# Substitutions in a minibinder against LpqH

The target is the *Mycobacterium* lipoprotein LpqH.

Target sequence: MHHKLIAALGAATLAASGAAACSSHHATPAAQDTVRGSGIAVARTNDATVIVDGQQHKVDGQLACTTYETDNEVGIGIGTAPKDVLIAVTLGDKPTVKRVTLQSIIGDYNLFAVYPEHGDNTATATKNGKTYTITGKAWGVNNSGQELTVPFQVTVTCP

Starting binder: DALKELKKLEREIGWSRIYIDIAILEFLEEKGIDDLSQEELEEIFDKVHEYVEKYLEDNPDADDIDEVIRQAVEEVLNA

All structures and substitution effects described here come from computational prediction, not measurement.

## I to Y at position 20

What does an aromatic ring do at this site in binder helix 2?

It is predicted to be deleterious. I20 has no consistent target partner, and the tyrosine variant cannot be placed reliably, so the contacts offer no explanation.

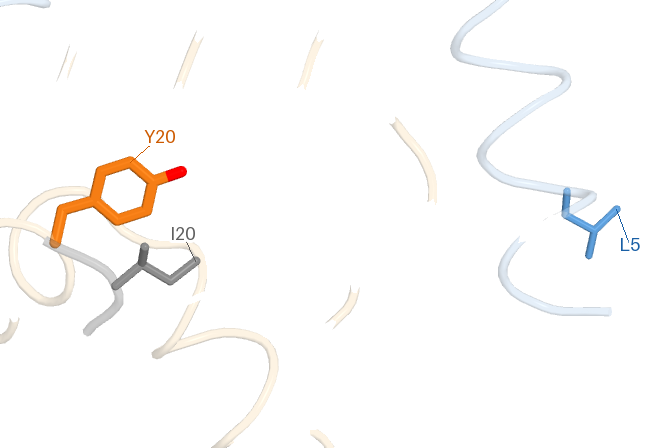
I to Y at position 20 with target L5, showing the old side chain in gray, the new in orange and the target in blue. Each close-up shows one of several predicted models, with close polar atoms joined by dashes; only those that persist from model to model count as bonds in the text.

## D to E at position 34

Does a longer acid in this binder loop matter?

The substitution is predicted to be neutral. D34 only grazes target R44, and E34 finds no lasting partner.

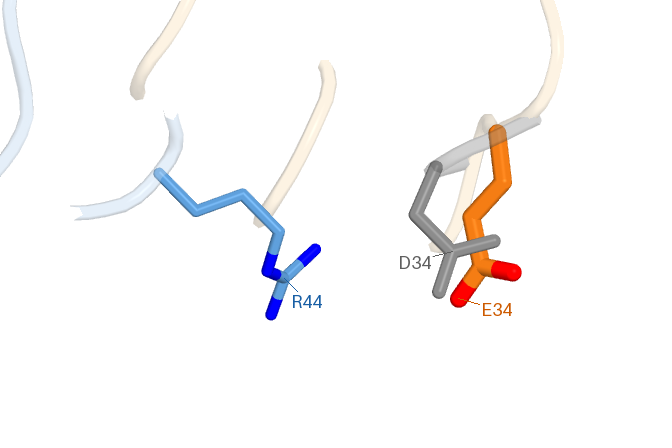
D to E at position 34, with target R44.

## F to L at position 45

How does leucine compare with the ring in binder helix 3?

Predicted affinity is essentially unchanged. Both side chains rest against target I40, suggesting that this contact does not require an aromatic ring. The parent sequence keeps F45.

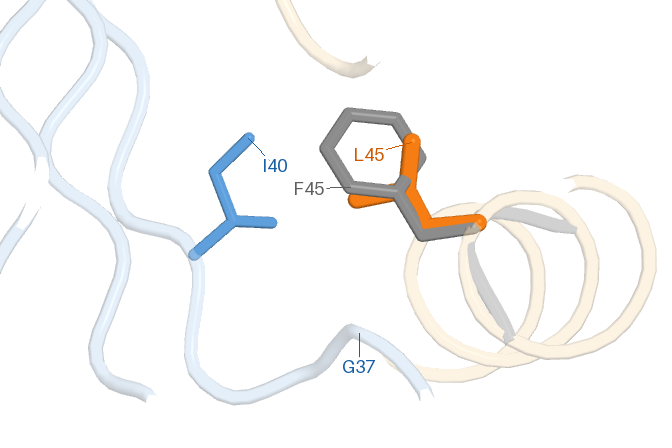
F to L at position 45, with target G37 and I40.

## E to D at position 53

What follows from shortening this helix 3 acid?

The variant draws level with the parent sequence in silico. Neither acid engages the target consistently, although binder L9 picks up a contact with target Y115.

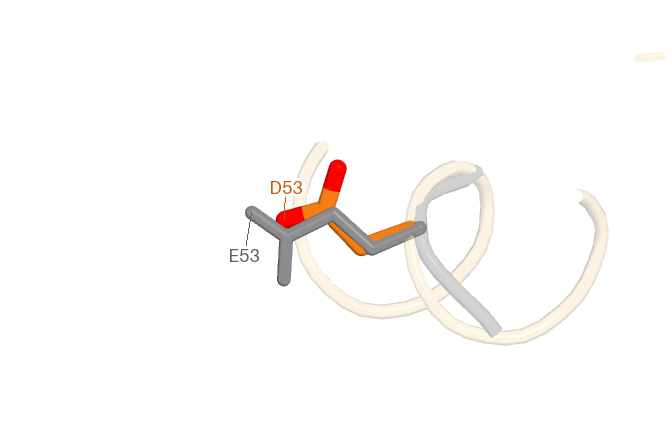
E to D at position 53, with no target residue near enough to show.

## E to Q at position 10

What happens when this helix 1 acid becomes an amide?

Predicted affinity increases greatly, and the variant becomes the parent sequence. Both residues merely brush target N110, but the binder settles differently, bringing its L3 against target N143, S144 and G145. Removing the negative charge may allow helix 1 to sit better, with the benefit arising through this added packing.

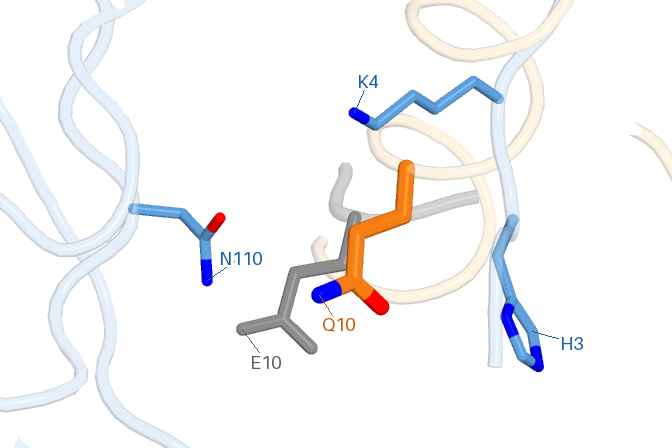
E to Q at position 10, with target H3, K4 and N110.

## L to Y at position 6

How does tyrosine fare earlier in helix 1?

It comes out behind the new parent sequence in the prediction. L6 nestles among target N110, F112 and V141. In a different binding orientation, Y6 hydrogen-bonds to the backbone of target D108 and lies against V141, N142 and N143. The larger ring may not fit the spot beside F112.

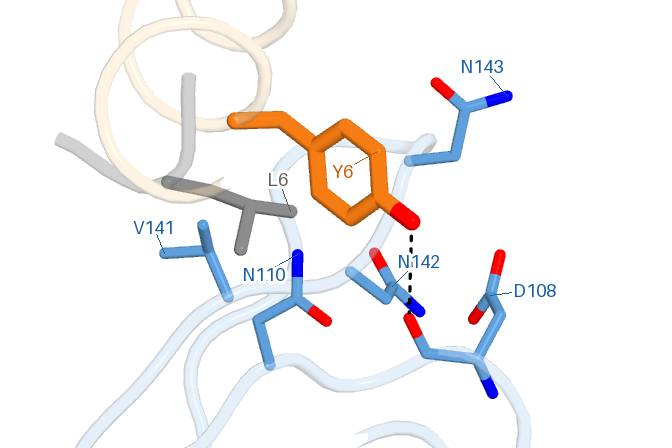
L to Y at position 6, with target D108, N110, V141, N142 and N143.

## D to T at position 21

What if a hydroxyl replaces this helix 2 carboxylate?

This step is expected to reduce affinity sharply. D21 hydrogen-bonds to target T66 and Y68, whereas T21 bonds only to Y68 and simply touches T66. Binder E5, Y19 and L25 also lose interactions. A carboxylate, with its paired oxygens, probably bridges the target's hydroxyls better.

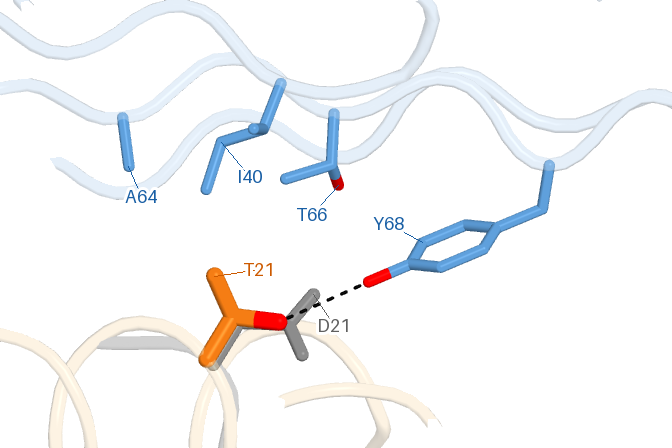
D to T at position 21, with target I40, A64, T66 and Y68.

## E to D at position 26

Does the reach of this helix 2 acid matter?

Shortening it is predicted to be neutral. E26 leans on target T80, and D26 keeps that contact while adding hydrogen bonds to target Q62 and T80. These may only replace bonds to water, and E26 stays.

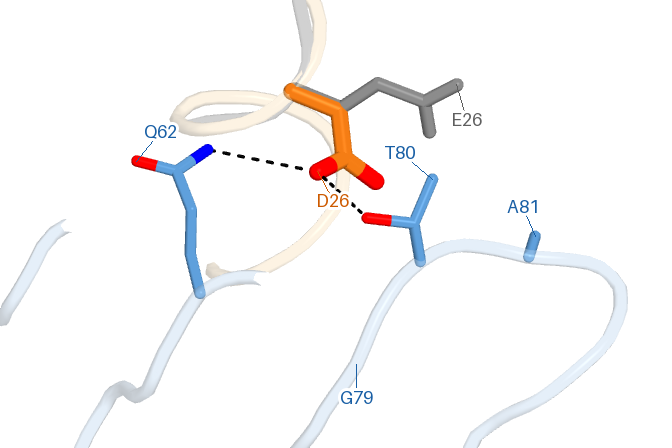
E to D at position 26, with target Q62, G79, T80 and A81.

## R to D at position 11

What does reversing this helix 1 charge do?

Predicted affinity decreases. Neither residue holds a target contact, while elsewhere binder E12 loses its packing with target Y115 and binder E26 gains a hydrogen bond to target T80. Extra negative charge may be unwelcome here, though direct contacts do not establish that.

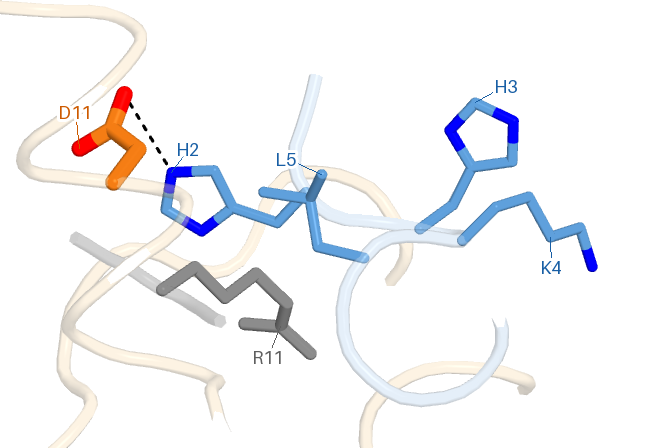
R to D at position 11, with target H2, H3, K4 and L5.

## I to L at position 22

Does moving a side-chain branch in helix 2 make a difference?

The leucine variant outperforms the parent sequence in silico and is carried forward. I22 meets target G77, D84 and L86, whereas L22 lies over G77 and I78. Glycine leaves the strand's surface open, and leucine may fit that space better. The gain comes despite a lost salt bridge between binder E29 and target R44.

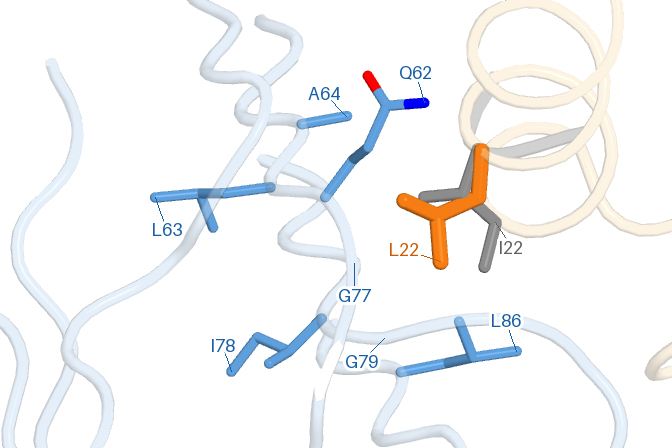
I to L at position 22, with target residues including G77, I78 and L86.

## I to V at position 33

What comes of trimming this loop residue?

Affinity is expected to stay about the same, so I33 remains. It has no regular target partner, while V33 makes a backbone hydrogen bond with target R44 that apparently adds little.

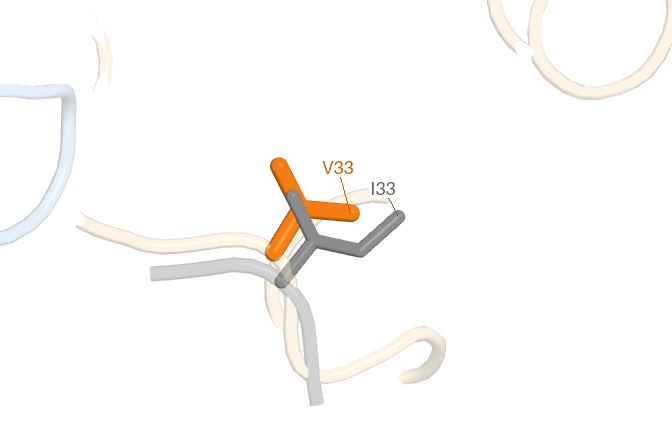
I to V at position 33, with no target residue near enough to show.

## I to L at position 13

How does leucine compare with isoleucine in helix 1?

Here leucine is predicted to be deleterious. I13 fits against target T101, Q103 and F112; L13 keeps T101 but trades the others for L86. Branching close to the backbone seems to suit this patch.

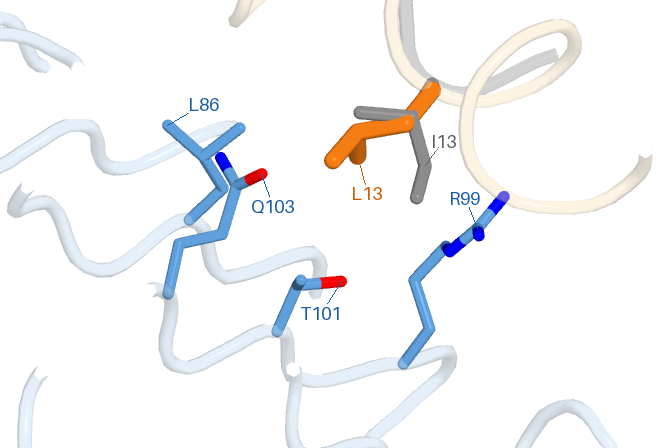
I to L at position 13, with target L86, R99, T101 and Q103.

## L to T at position 22

What does a smaller, polar residue do here?

It underperforms in silico. L22 covers target G77 and I78, while T22 keeps G77, gives up I78 and makes a backbone hydrogen bond with Q62. Binder I18 also parts from target A64. The new bond probably cannot repay the lost nonpolar packing.

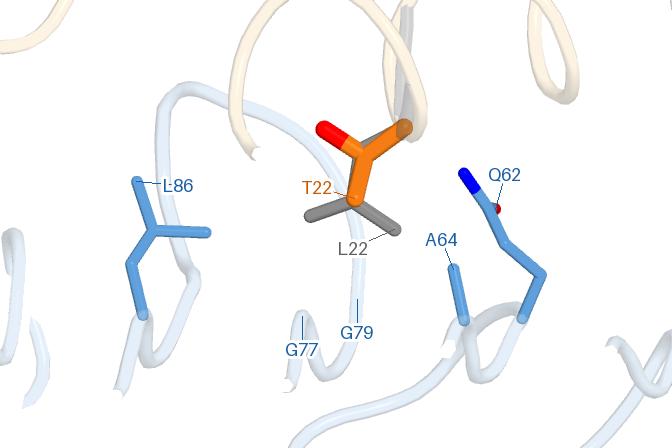
L to T at position 22, with target Q62, A64, G77, G79 and L86.

## F to M at position 45

How does a flexible chain fare in place of the ring?

Methionine comes out behind in the prediction. Like F45, it contacts target I40, but binder L25 no longer presses on target Q62. Since leucine is tolerated in an earlier step, a ring or branched chain may support the interface better than an unbranched one.

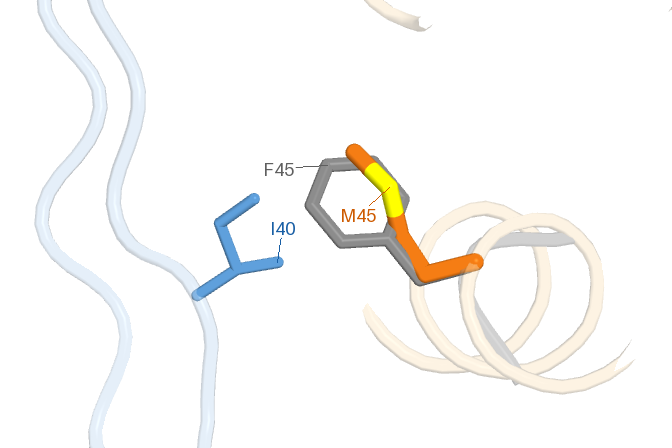
F to M at position 45, with target I40.

## D to E at position 21

What if this carboxylate sits one carbon farther out?

Predicted affinity holds steady, and D21 is retained. E21 preserves the hydrogen bonds to target T66 and Y68 and also packs against both. Set beside the threonine result, this suggests that the carboxylate matters more than chain length.

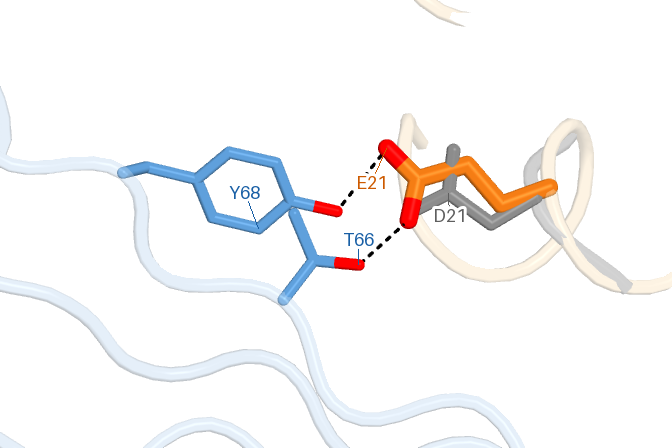
D to E at position 21, with target T66 and Y68.

## A to D at position 2

What does an acid do near the binder's N-terminus?

It is expected to reduce affinity. A2 tucks against target V141 and E147, but D2 keeps neither contact, perhaps repelled by E147. Binder L3 also leaves target N143 and G145, and binder E5 loses its hydrogen bond to target H118.

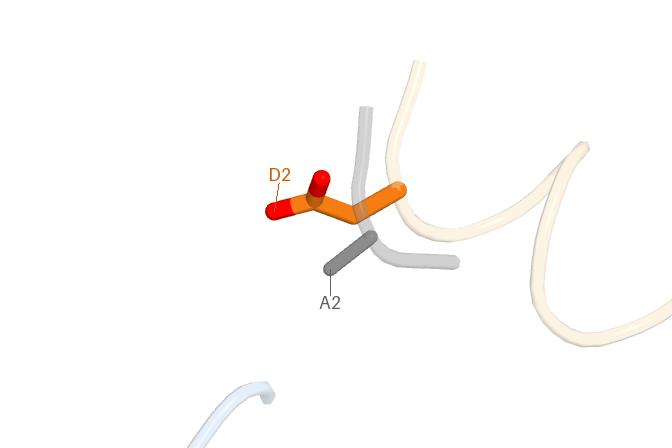
A to D at position 2, with no target residue near enough to show.

## Q to D at position 10

How does a short acid compare with the glutamine?

It falls far behind in the prediction. Q10 only skims target N110 and N143, whereas D10 hydrogen-bonds to N110. Other bonds form too, but binder E5, L9 and E12 lose interactions with target H118, P116 and Y115, respectively. With both acids far worse than glutamine, negative charge is the likely problem.

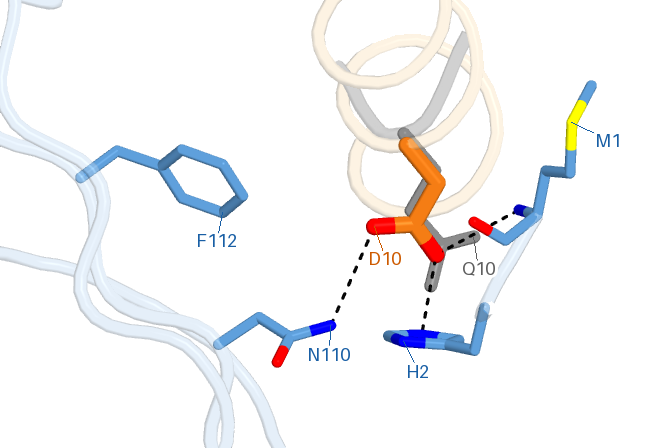
Q to D at position 10, with target M1, H2, N110 and F112.

## L to F at position 9

What happens when a ring faces the target's aromatic patch?

Predicted affinity decreases. L9 contacts target F112, Y115 and P116, while F9 misses Y115. Binder E5 also separates from target H118, and binder A2 from target E147, suggesting that the bulk displaces helix 1.

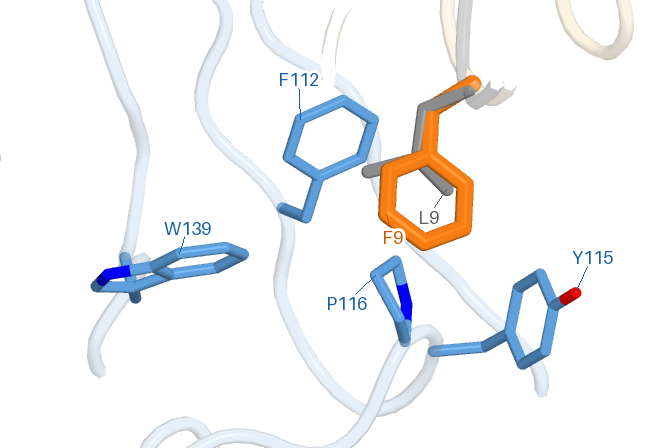
L to F at position 9, with target F112, Y115, P116 and W139.

## A to V at position 62

Does added bulk in this binder loop matter?

The variant underperforms the parent sequence in silico. Neither residue has a persistent target contact, so the interface leaves this result unexplained.

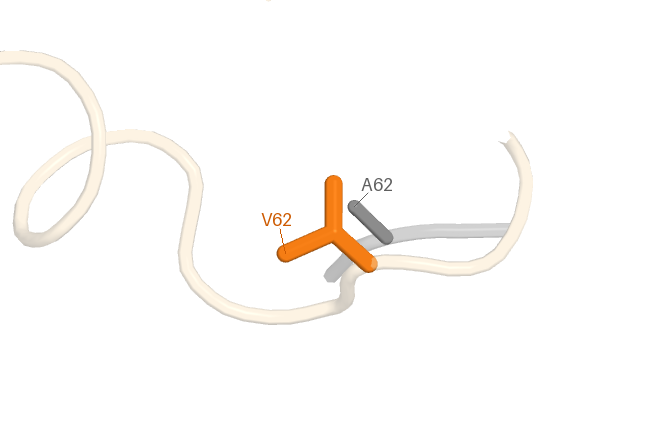
A to V at position 62, with no target residue near enough to show.

## The design with Q10 and L22

The best design overall combines E to Q at position 10 with I to L at position 22, and comes out far ahead of the starting binder in the prediction.

Final binder: DALKELKKLQREIGWSRIYIDLAILEFLEEKGIDDLSQEELEEIFDKVHEYVEKYLEDNPDADDIDEVIRQAVEEVLNA

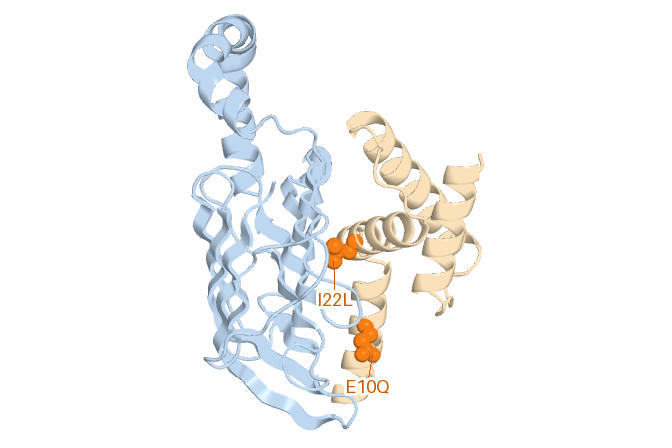
The final complex, with the target pale blue, the binder pale orange and the substituted side chains as orange spheres.

What does LpqH want from a binder?

On binder helix 1, the predictions favor compact nonpolar side chains: A2 against target V141 and E147, L3 against the target's N143 to G145 stretch, and L6, L9 and I13 around target F112. Binder E5 and E12 add hydrogen bonds to target H118 and Y115, and uncharged glutamine is preferred at position 10.

On helix 2, they favor leucine at position 22, which joins binder I18 over target G77, and a carboxylate of either length at 21 for target T66 and Y68. Binder R17 pairs with target D71 and E73, though no step tests it. On helix 3, phenylalanine or leucine at 45 suits target I40.

The predictions disfavor acids at binder positions 2, 10 and 11, the aromatic rings tried at 6, 9 and 20, threonine at 21 or 22, leucine at 13, methionine at 45 and valine at 62. They favor preserving the packing of helices 1 and 2 over adding a hydrogen bond at its expense.